# A nanobody against the UPF0102 protein O6P33_00040

The surface we are looking at is mostly one face of a helix, bordered by loops and a stretch of strand, with charged, polar and hydrophobic side chains close together. It belongs to our target, the UPF0102 protein O6P33_00040 from Gammaproteobacteria, and the binder that covers it is a nanobody.

Here is the target: MRRRLTKHLKIGKAAEQHALNHLKKSGLSIITQNWSCRFGEIDLIMLEQETVVFVEVRYRKNTHFGGALDSINQAKRDKLVRTAEVFLNEYPQWLEHSCRFDVITAQPCTAQVFNLDWIQDAFET

And here is the starting design: EVQLVESGGGLVQPGGSLTLSCAASGSTSGLSIMAWYRQAPGKKRELVAGIYRDGDADYMDSVKGRFTISRDNAKNSVYLQMNSLRAEDTAVYYCTAMQWLASSSRWAAYWGQGTLVTVSS

The two are predicted to dock like this:
């Protein structure tokens, strides 16, 4: 079945861009975005000084239905780690850097404006 | 620190076969992806095949169906069975391994010294 674009997919892209802009304002630089392989995808890959930061951006209409940490189970964490592993294998210039996984939840407040909750080092690897 | 030692390279005629082997030794806890790269004279190094700890594997397009990567986790070894060899497969083949270093929250990579494969009549 072909993937269909929906209003939720367009809102998710806006949330991702808002998260990217927020991270840049906080002093991080982008390495790449929407990087994917057959095991999964990583929304944002950023650099903070010498640390490679893998970022999952989650859109949440209401935080009462899914806090960022409560909604990331072990299987999803393992998939993100495996995807990051593939990225580093393909771009070995980043292998000697420290790395971490961050989660940003984005809750809409007005059209294409989001409240962000940034959880650094969101899961143990 | 992990040491990688390749073997199995040599001279072979077109259409022939070779098996490359690579053994990892030292502090091998946490090894993840193991892979083979190759570099022909005057060319950039390229990923030939990679294999995950669970045995799932990826191949470059030009070697699919001809090469098979496998690993033995108990021996910390990776193998590349190369069949139907062609002149363009001539290169130095390098074994690589990635290791997660939990204490420093980073991935490290190790490279073998390489083994030469020459395909010519």
């Amino acid at each position: 079945m072909r993937r269909r674009l929906t209003k939720h997919l367009k809102i998710g892209k806006a949330a991702e861009q808002h998260a990217l802009n927020h991270l840049k304002k906080s002093g991080l630089s982008i390495i790449t975005q929407n990087w994917s392989c057959r095991f999964g995808e990583i929304d944002l890959i950023m650099l903070e000084q010498e640390t490679v930061v893998f970022v999952e951006v989650r859109y949440r209409k209401n935080t009462h239905f899914g806090g960022a940490l409560d909604s990331i189970n072990q299987a999803k964490r393992d998939k993100l780690v495996r995807t990051a592993e593939v990225f580093l294998n393909e771009y070995p210039q980043w292998l000697e850097h420290s790395c971490r996984f961050d989660v940003i939840t984005a809750q809409p407040c007005t059209a294409q404006v989001f409240n962000l909750d940034w959880i650094q080092d969101a899961f143990e690897t | 620190e992990v040491q990688l030692v390749e073997s199995g390279g040599g001279l072979v005629q077109p259409g022939g076969s070779l098996t490359l082997s690579c053994a990892a030794s030292g502090s091998t806890s946490g090894l993840s992806i193991m892979a083979w790269y190759r570099q022909a004279p005057g060319k950039k190094r390229e990923l030939v095949a990679g294999i995950y700890r669970d045995g799932d594997a990826d191949y470059m397009d030009s070697v699919k169906g001809r090469f098979t990567i496998s690993r033995d986790n108990a021996k910390n070894s990776v193998y590349l069975q190369m069949n139907s060899l062609r002149a363009e497969d001539t290169a130095v083949y390098y074994c690589t391994a990635m290791q997660w270093l939990a204490s420093s929250s980073r991935w490290a990579a190790y490279w073998g010294q390489g083994t030469l494969v020459t395909v010519s009549s």

Residues are numbered sequentially along each chain, not by an antibody scheme. Every structure and outcome here is computed rather than measured. We compare each variant with the working design, the best so far, and carry a substitution forward only when its variant ranks higher.

## The binder's CDR loops

We begin in CDR1, where I33K is expected to weaken the complex with the target. Lysine puts a flexible, charged chain in place of a branched hydrocarbon. Neither the starting design nor this variant can be placed reliably on the target, so we have no contacts to explain the loss.

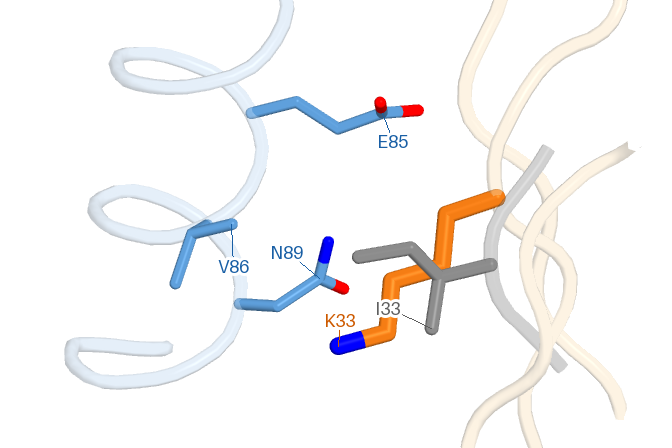
I33K is shown with target Glu85, Val86 and Asn89, with the old side chain in gray, the new one in orange and the target's residues in blue. The close-ups each come from a single predicted structure, whose polar contacts are dashed; only those that persist from model to model count as bonds in the text.

According to the prediction, Y52A in CDR2 makes the binder worse at holding the target. Alanine gives up the whole aromatic ring, though with the binding geometry unsettled we cannot say what that ring touches.

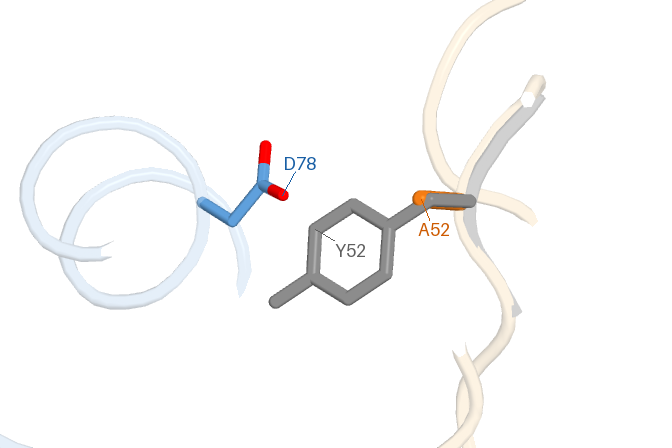
Y52A is shown with target Asp78.

After M98T in CDR3, the binder shows a predicted loss in affinity relative to the working design. Threonine is shorter and more polar than methionine, and it branches near the backbone. Again the placement is uncertain.

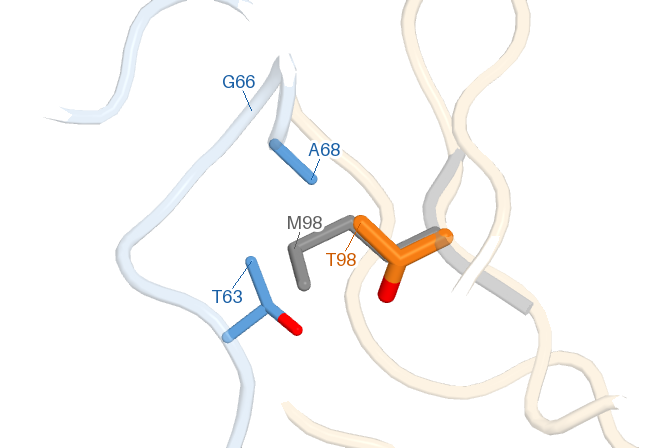
M98T appears with target Thr63, Gly66 and Ala68.

If we make M98N instead, the binder is predicted to bind less strongly. Two shorter, polar replacements now rank below Met98, which suggests that its length or hydrophobic character matters, although no dependable contacts support that reading.

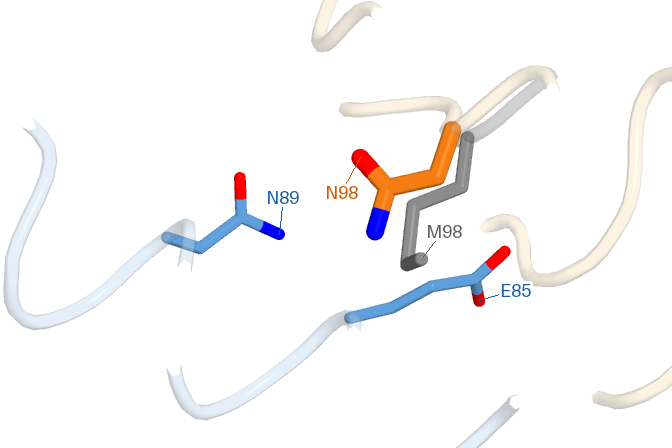
M98N is shown with target Glu85 and Asn89.

## Along CDR2 and CDR3

Note that D56Y+W107I is expected to leave the strength of the complex about unchanged. CDR2 trades a charge for a ring, while CDR3 trades a ring for a smaller aliphatic group. Both could be neutral or they could cancel, and the uncertain structures cannot tell us which. We keep neither.

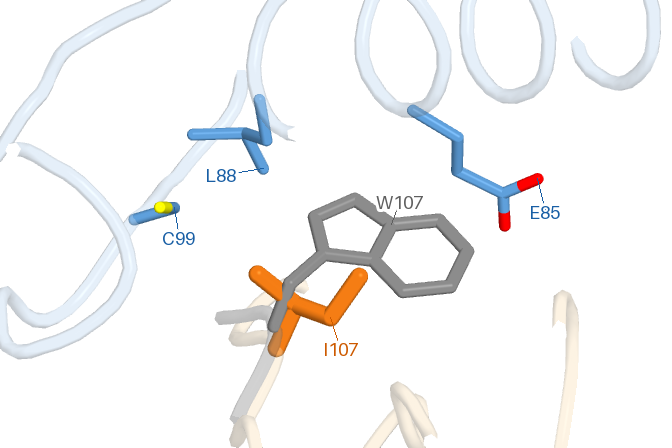
W107I, from the pair, appears with target Glu85, Leu88 and Cys99.

In the prediction, S105Y leaves the binder worse at holding the target. It puts a bulky ring at a small, polar CDR3 position, but no reliable complex shows where that bulk goes.

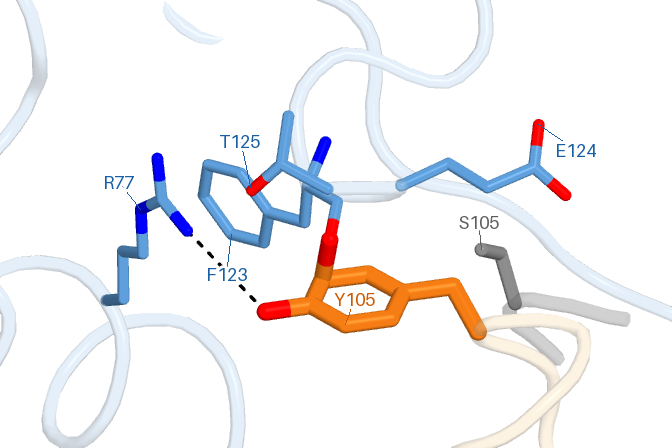
S105Y is shown with target Arg77, Phe123, Glu124 and Thr125.

With Y52I, we see a computed loss in affinity. The orientation remains unresolved, so we learn only that isoleucine, like alanine, does not make up for tyrosine in this background.

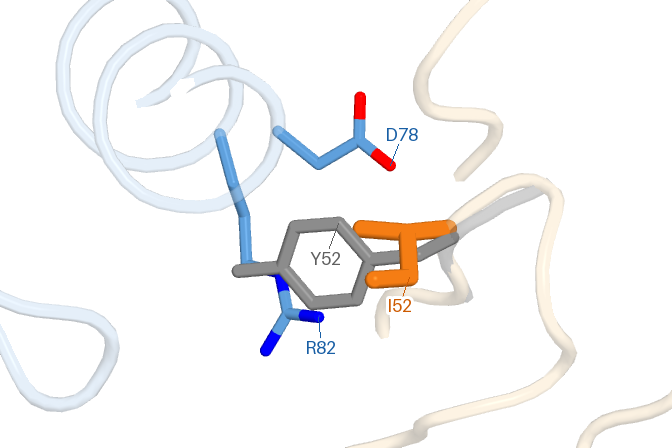
Y52I appears with target Asp78 and Arg82.

If we combine Y52G+M98I, the binder is expected to bind less strongly. Glycine removes a side chain and loosens the backbone, while isoleucine swaps a flexible chain for a branched one. We have no trustworthy contacts and cannot assign the loss to either alone.

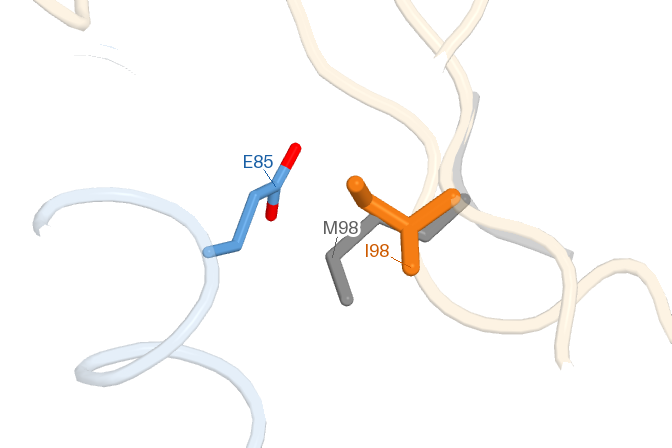
M98I, from the pair, is shown with target Glu85.

Back in CDR3, S105I is expected to weaken the complex. Both larger replacements rank below Ser105, so the loop may prefer a small or polar residue here, though its placement is still in doubt.

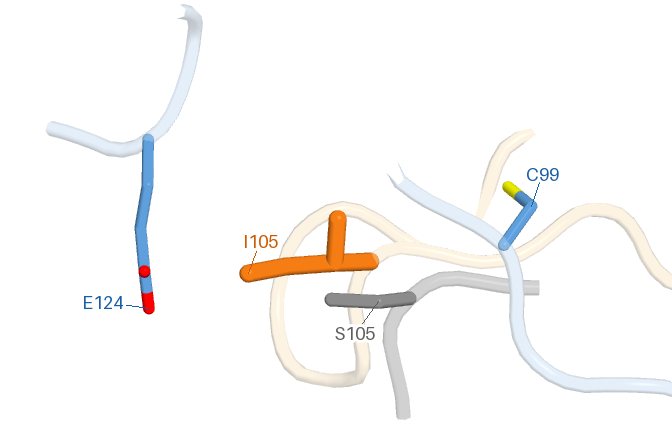
S105I appears with target Cys99 and Glu124.

According to the prediction, A57D makes the binder worse at holding the target. It adds a negative charge between the binder's Asp56 and Asp58, so local repulsion is possible, but there is no settled interface to check. The starting sequence remains our working design.

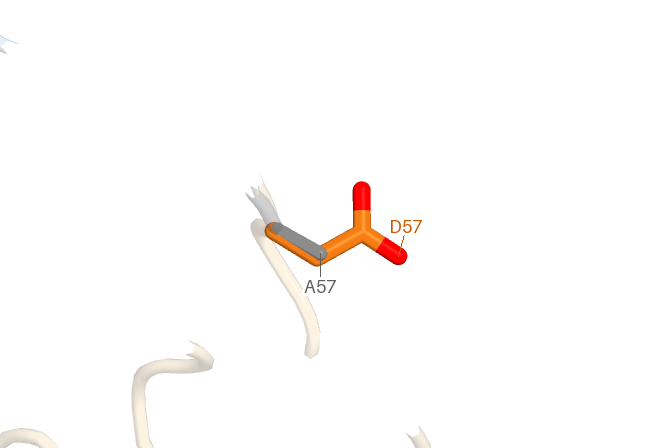
A57D is shown with no target residue near enough to draw.

After W107Y, the binder shows a large predicted gain in affinity, and for the first time it has a well-defined position on the target. Its Tyr107 hydrogen-bonds to target Glu85 and rests against Glu85, Leu88 and Cys99, while its backbone hydrogen-bonds to the backbone of target Glu96.

Tyrosine offers a smaller ring than tryptophan, tipped with a hydroxyl. That plausibly suits a site where hydrophobic side chains lie beside a carboxylate. We carry W107Y forward.

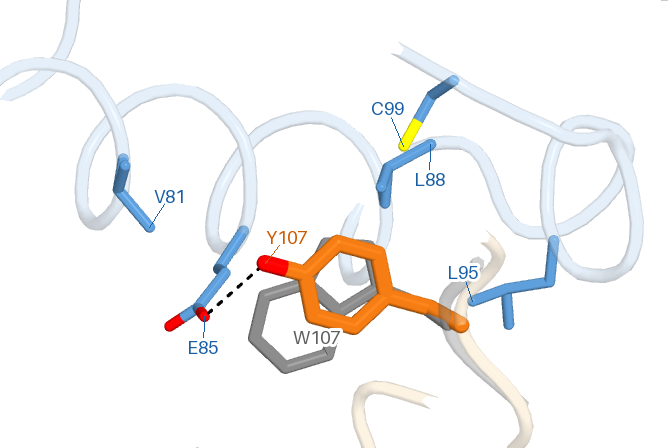
W107Y is shown with target Val81, Glu85, Leu88, Leu95 and Cys99.

If we now add Y52F, the binder is predicted to bind about as strongly. Either ring lies against target Phe39, Arg82 and Val86, so the hydroxyl seems dispensable here. The binder's Trp100 also picks up a contact with target Thr125, with no evident net benefit. Tyr52 stays.

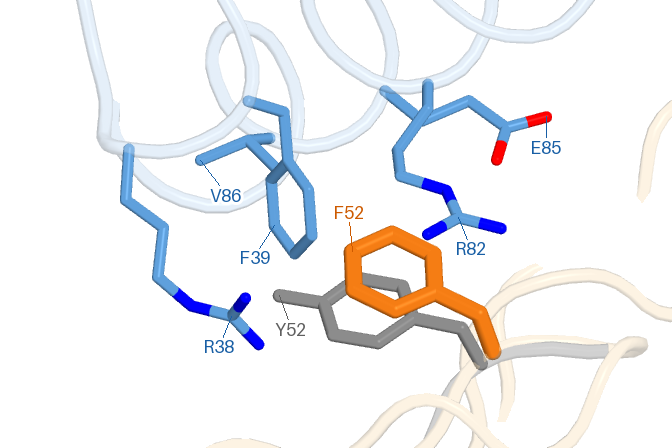
Y52F appears with target Arg38, Phe39, Arg82, Glu85 and Val86.

## The loops around the target helix

Next, I33L is expected to strengthen the complex. The binder's Ile33 sits against target Glu85 and Asn89, whereas Leu33 touches Phe39 and Glu85 and hydrogen-bonds to Glu85 through its backbone. The whole binder shifts. Its Ser32 gains a hydrogen bond to target Glu85, and its framework Tyr37 meets and hydrogen-bonds to target Glu90.

There is a price: binder Tyr52 leaves target Phe39 and Val86, and binder Asp54 loses its salt bridge to target Arg82. Leucine stays hydrophobic, unlike the earlier lysine, but branches farther from the backbone than isoleucine, which may let CDR1 settle against the helix. I33L joins the working design.

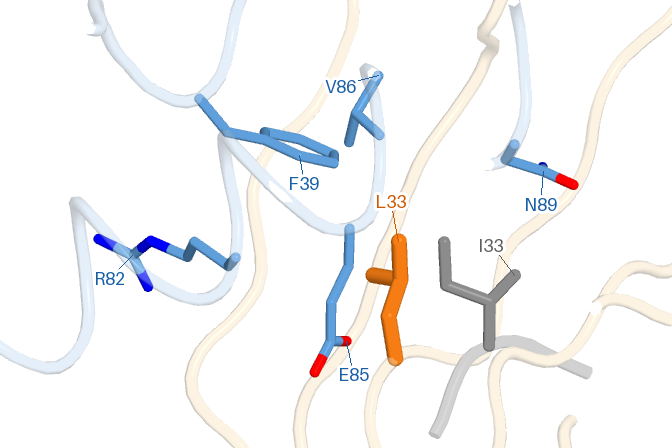
I33L is shown with target Phe39, Arg82, Glu85, Val86 and Asn89.

The prediction for S103D is a binder far worse at holding the target, with no reliable placement left. Ser103 in CDR3 makes no consistent contact with the target, so contacts do not explain this. The new charge might disturb the shape of the loop. We keep serine.

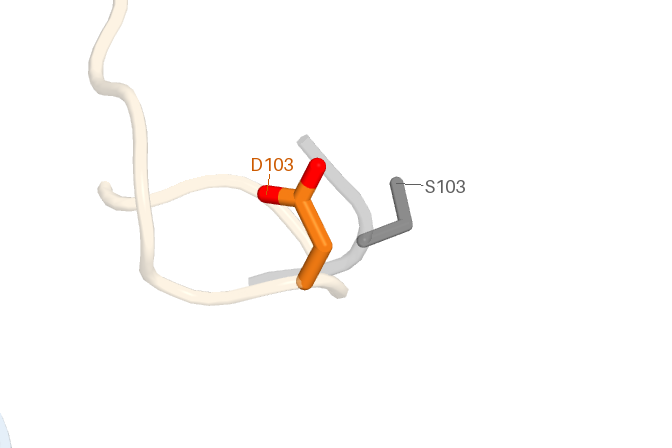
S103D is shown with no target residue within drawing distance.

After Y52L+D56G, the binder shows a modelled gain in affinity over the working design. Its Leu52 leans on target Arg82, just as Tyr52 does. Binder Asp56 forms a salt bridge with that same arginine, whereas Gly56 has no lasting target contact.

So the variant improves while giving up a salt bridge, which the contacts alone do not explain. Perhaps leucine suffices in the shifted interface, or glycine lets CDR2 relax. Neither is tested alone, and we carry them forward together.

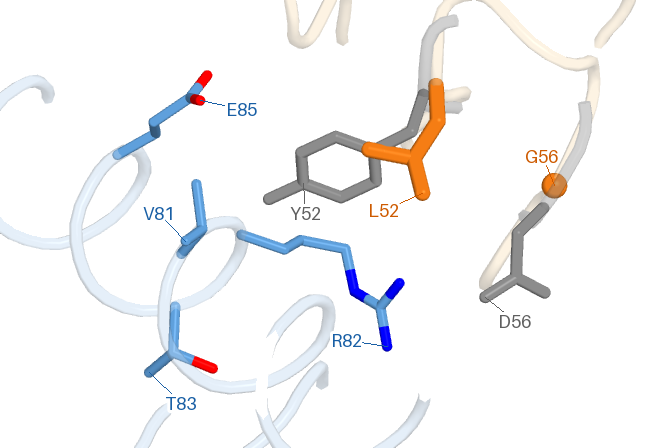
Y52L+D56G appears with target Val81, Arg82, Thr83 and Glu85.

## The flanks of CDR3

If we introduce M98R, the binder is predicted to bind far less strongly. Its Met98 fits against target Glu85 and Asn89, but with arginine the complex loses its defined arrangement. You might expect a positive charge to suit the nearby glutamate. Taken with threonine and asparagine, however, this suggests that the position needs flexible, nonpolar packing. Met98 stays.

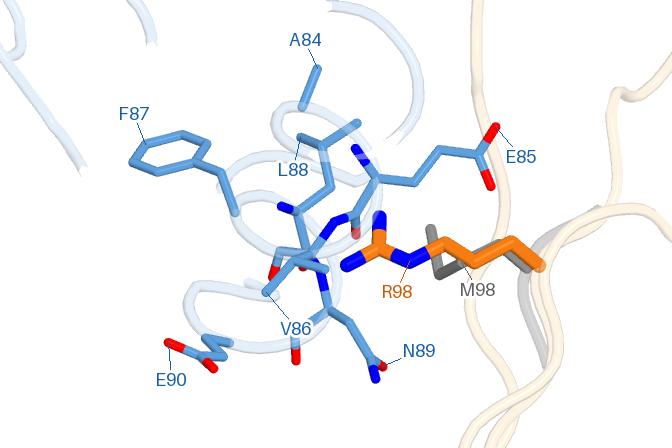
M98R is shown with the target stretch from Ala84 to Glu90.

Note that Y107Q is expected to weaken the complex greatly. The binder's Tyr107 hydrogen-bonds to target Glu85 and nestles against Glu85, Leu88 and Cys99, while the glutamine variant cannot be placed with confidence. Glutamine can form hydrogen bonds but has no ring, and tryptophan has a larger ring system but no hydroxyl. We can infer that the site favors tyrosine's combination of shape and polarity, and we keep it.

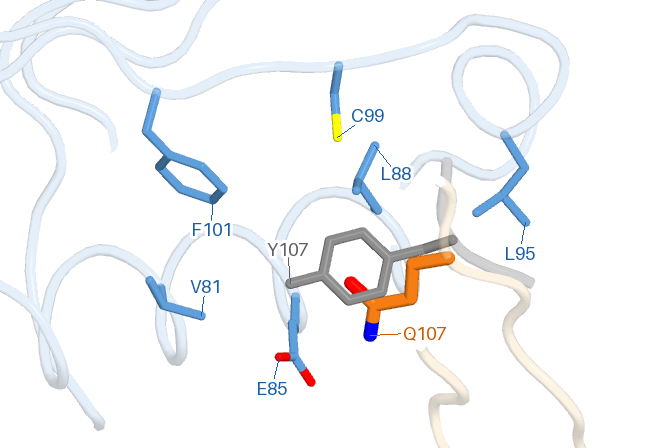
Y107Q appears with target Val81, Glu85, Leu88, Leu95, Cys99 and Phe101.

## The whole interface

The best design overall carries I33L+Y52L+D56G+W107Y. It ranks far above the start, and its interface is predicted with confidence.

Here is its sequence: EVQLVESGGGLVQPGGSLTLSCAASGSTSGLSLMAWYRQAPGKKRELVAGILRDGGADYMDSVKGRFTISRDNAKNSVYLQMNSLRAEDTAVYYCTAMQWLASSSRYAAYWGQGTLVTVSS

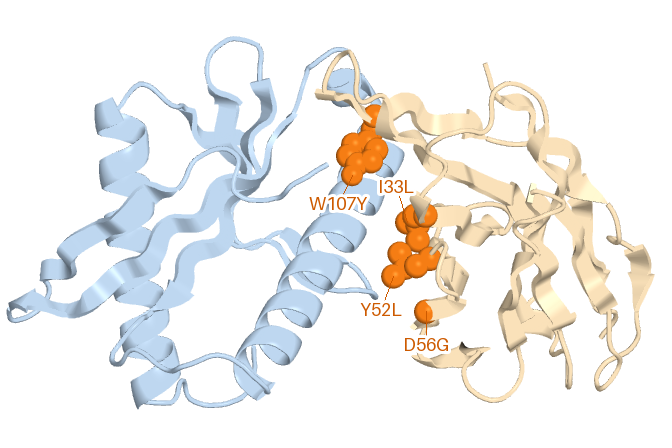
The final complex has the target in pale blue and the binder in pale orange, with side chains that differ from the start as orange spheres.

So what does this target want from a binder? The predictions favor a close fit around target Glu85 and Asn89. Glu85 takes hydrogen bonds from binder Ser32, Tyr107 and the Leu33 backbone. Asn89 hydrogen-bonds with binder Thr96 and Trp111, and binder Met98 lies against both target residues.

On one side, target Arg82 meets binder Leu33 and Leu52 and forms a salt bridge with binder Asp58. On the other, target Cys99 touches binder Trp100 and pairs backbones with binder Ser105, while target Leu95 engages binder Arg106 and Ala109. The framework takes part too: Tyr37 hydrogen-bonds to target Glu90, Glu46 and Met60 meet target Arg38, and Leu47 covers target Phe39 and Val86.

For the binder's side chains, the predictions favor tyrosine at 107 above all, then leucine at 33, methionine retained at 98, and leucine at 52 paired with glycine at 56. In the poorly defined starting background, they disfavor lysine at 33, alanine or isoleucine at 52, aspartate at 57, short polar residues at 98 and bulky ones at 105. Their strongest warnings are against arginine at 98, glutamine at 107 and aspartate at 103, a position that matters even without a steady contact of its own.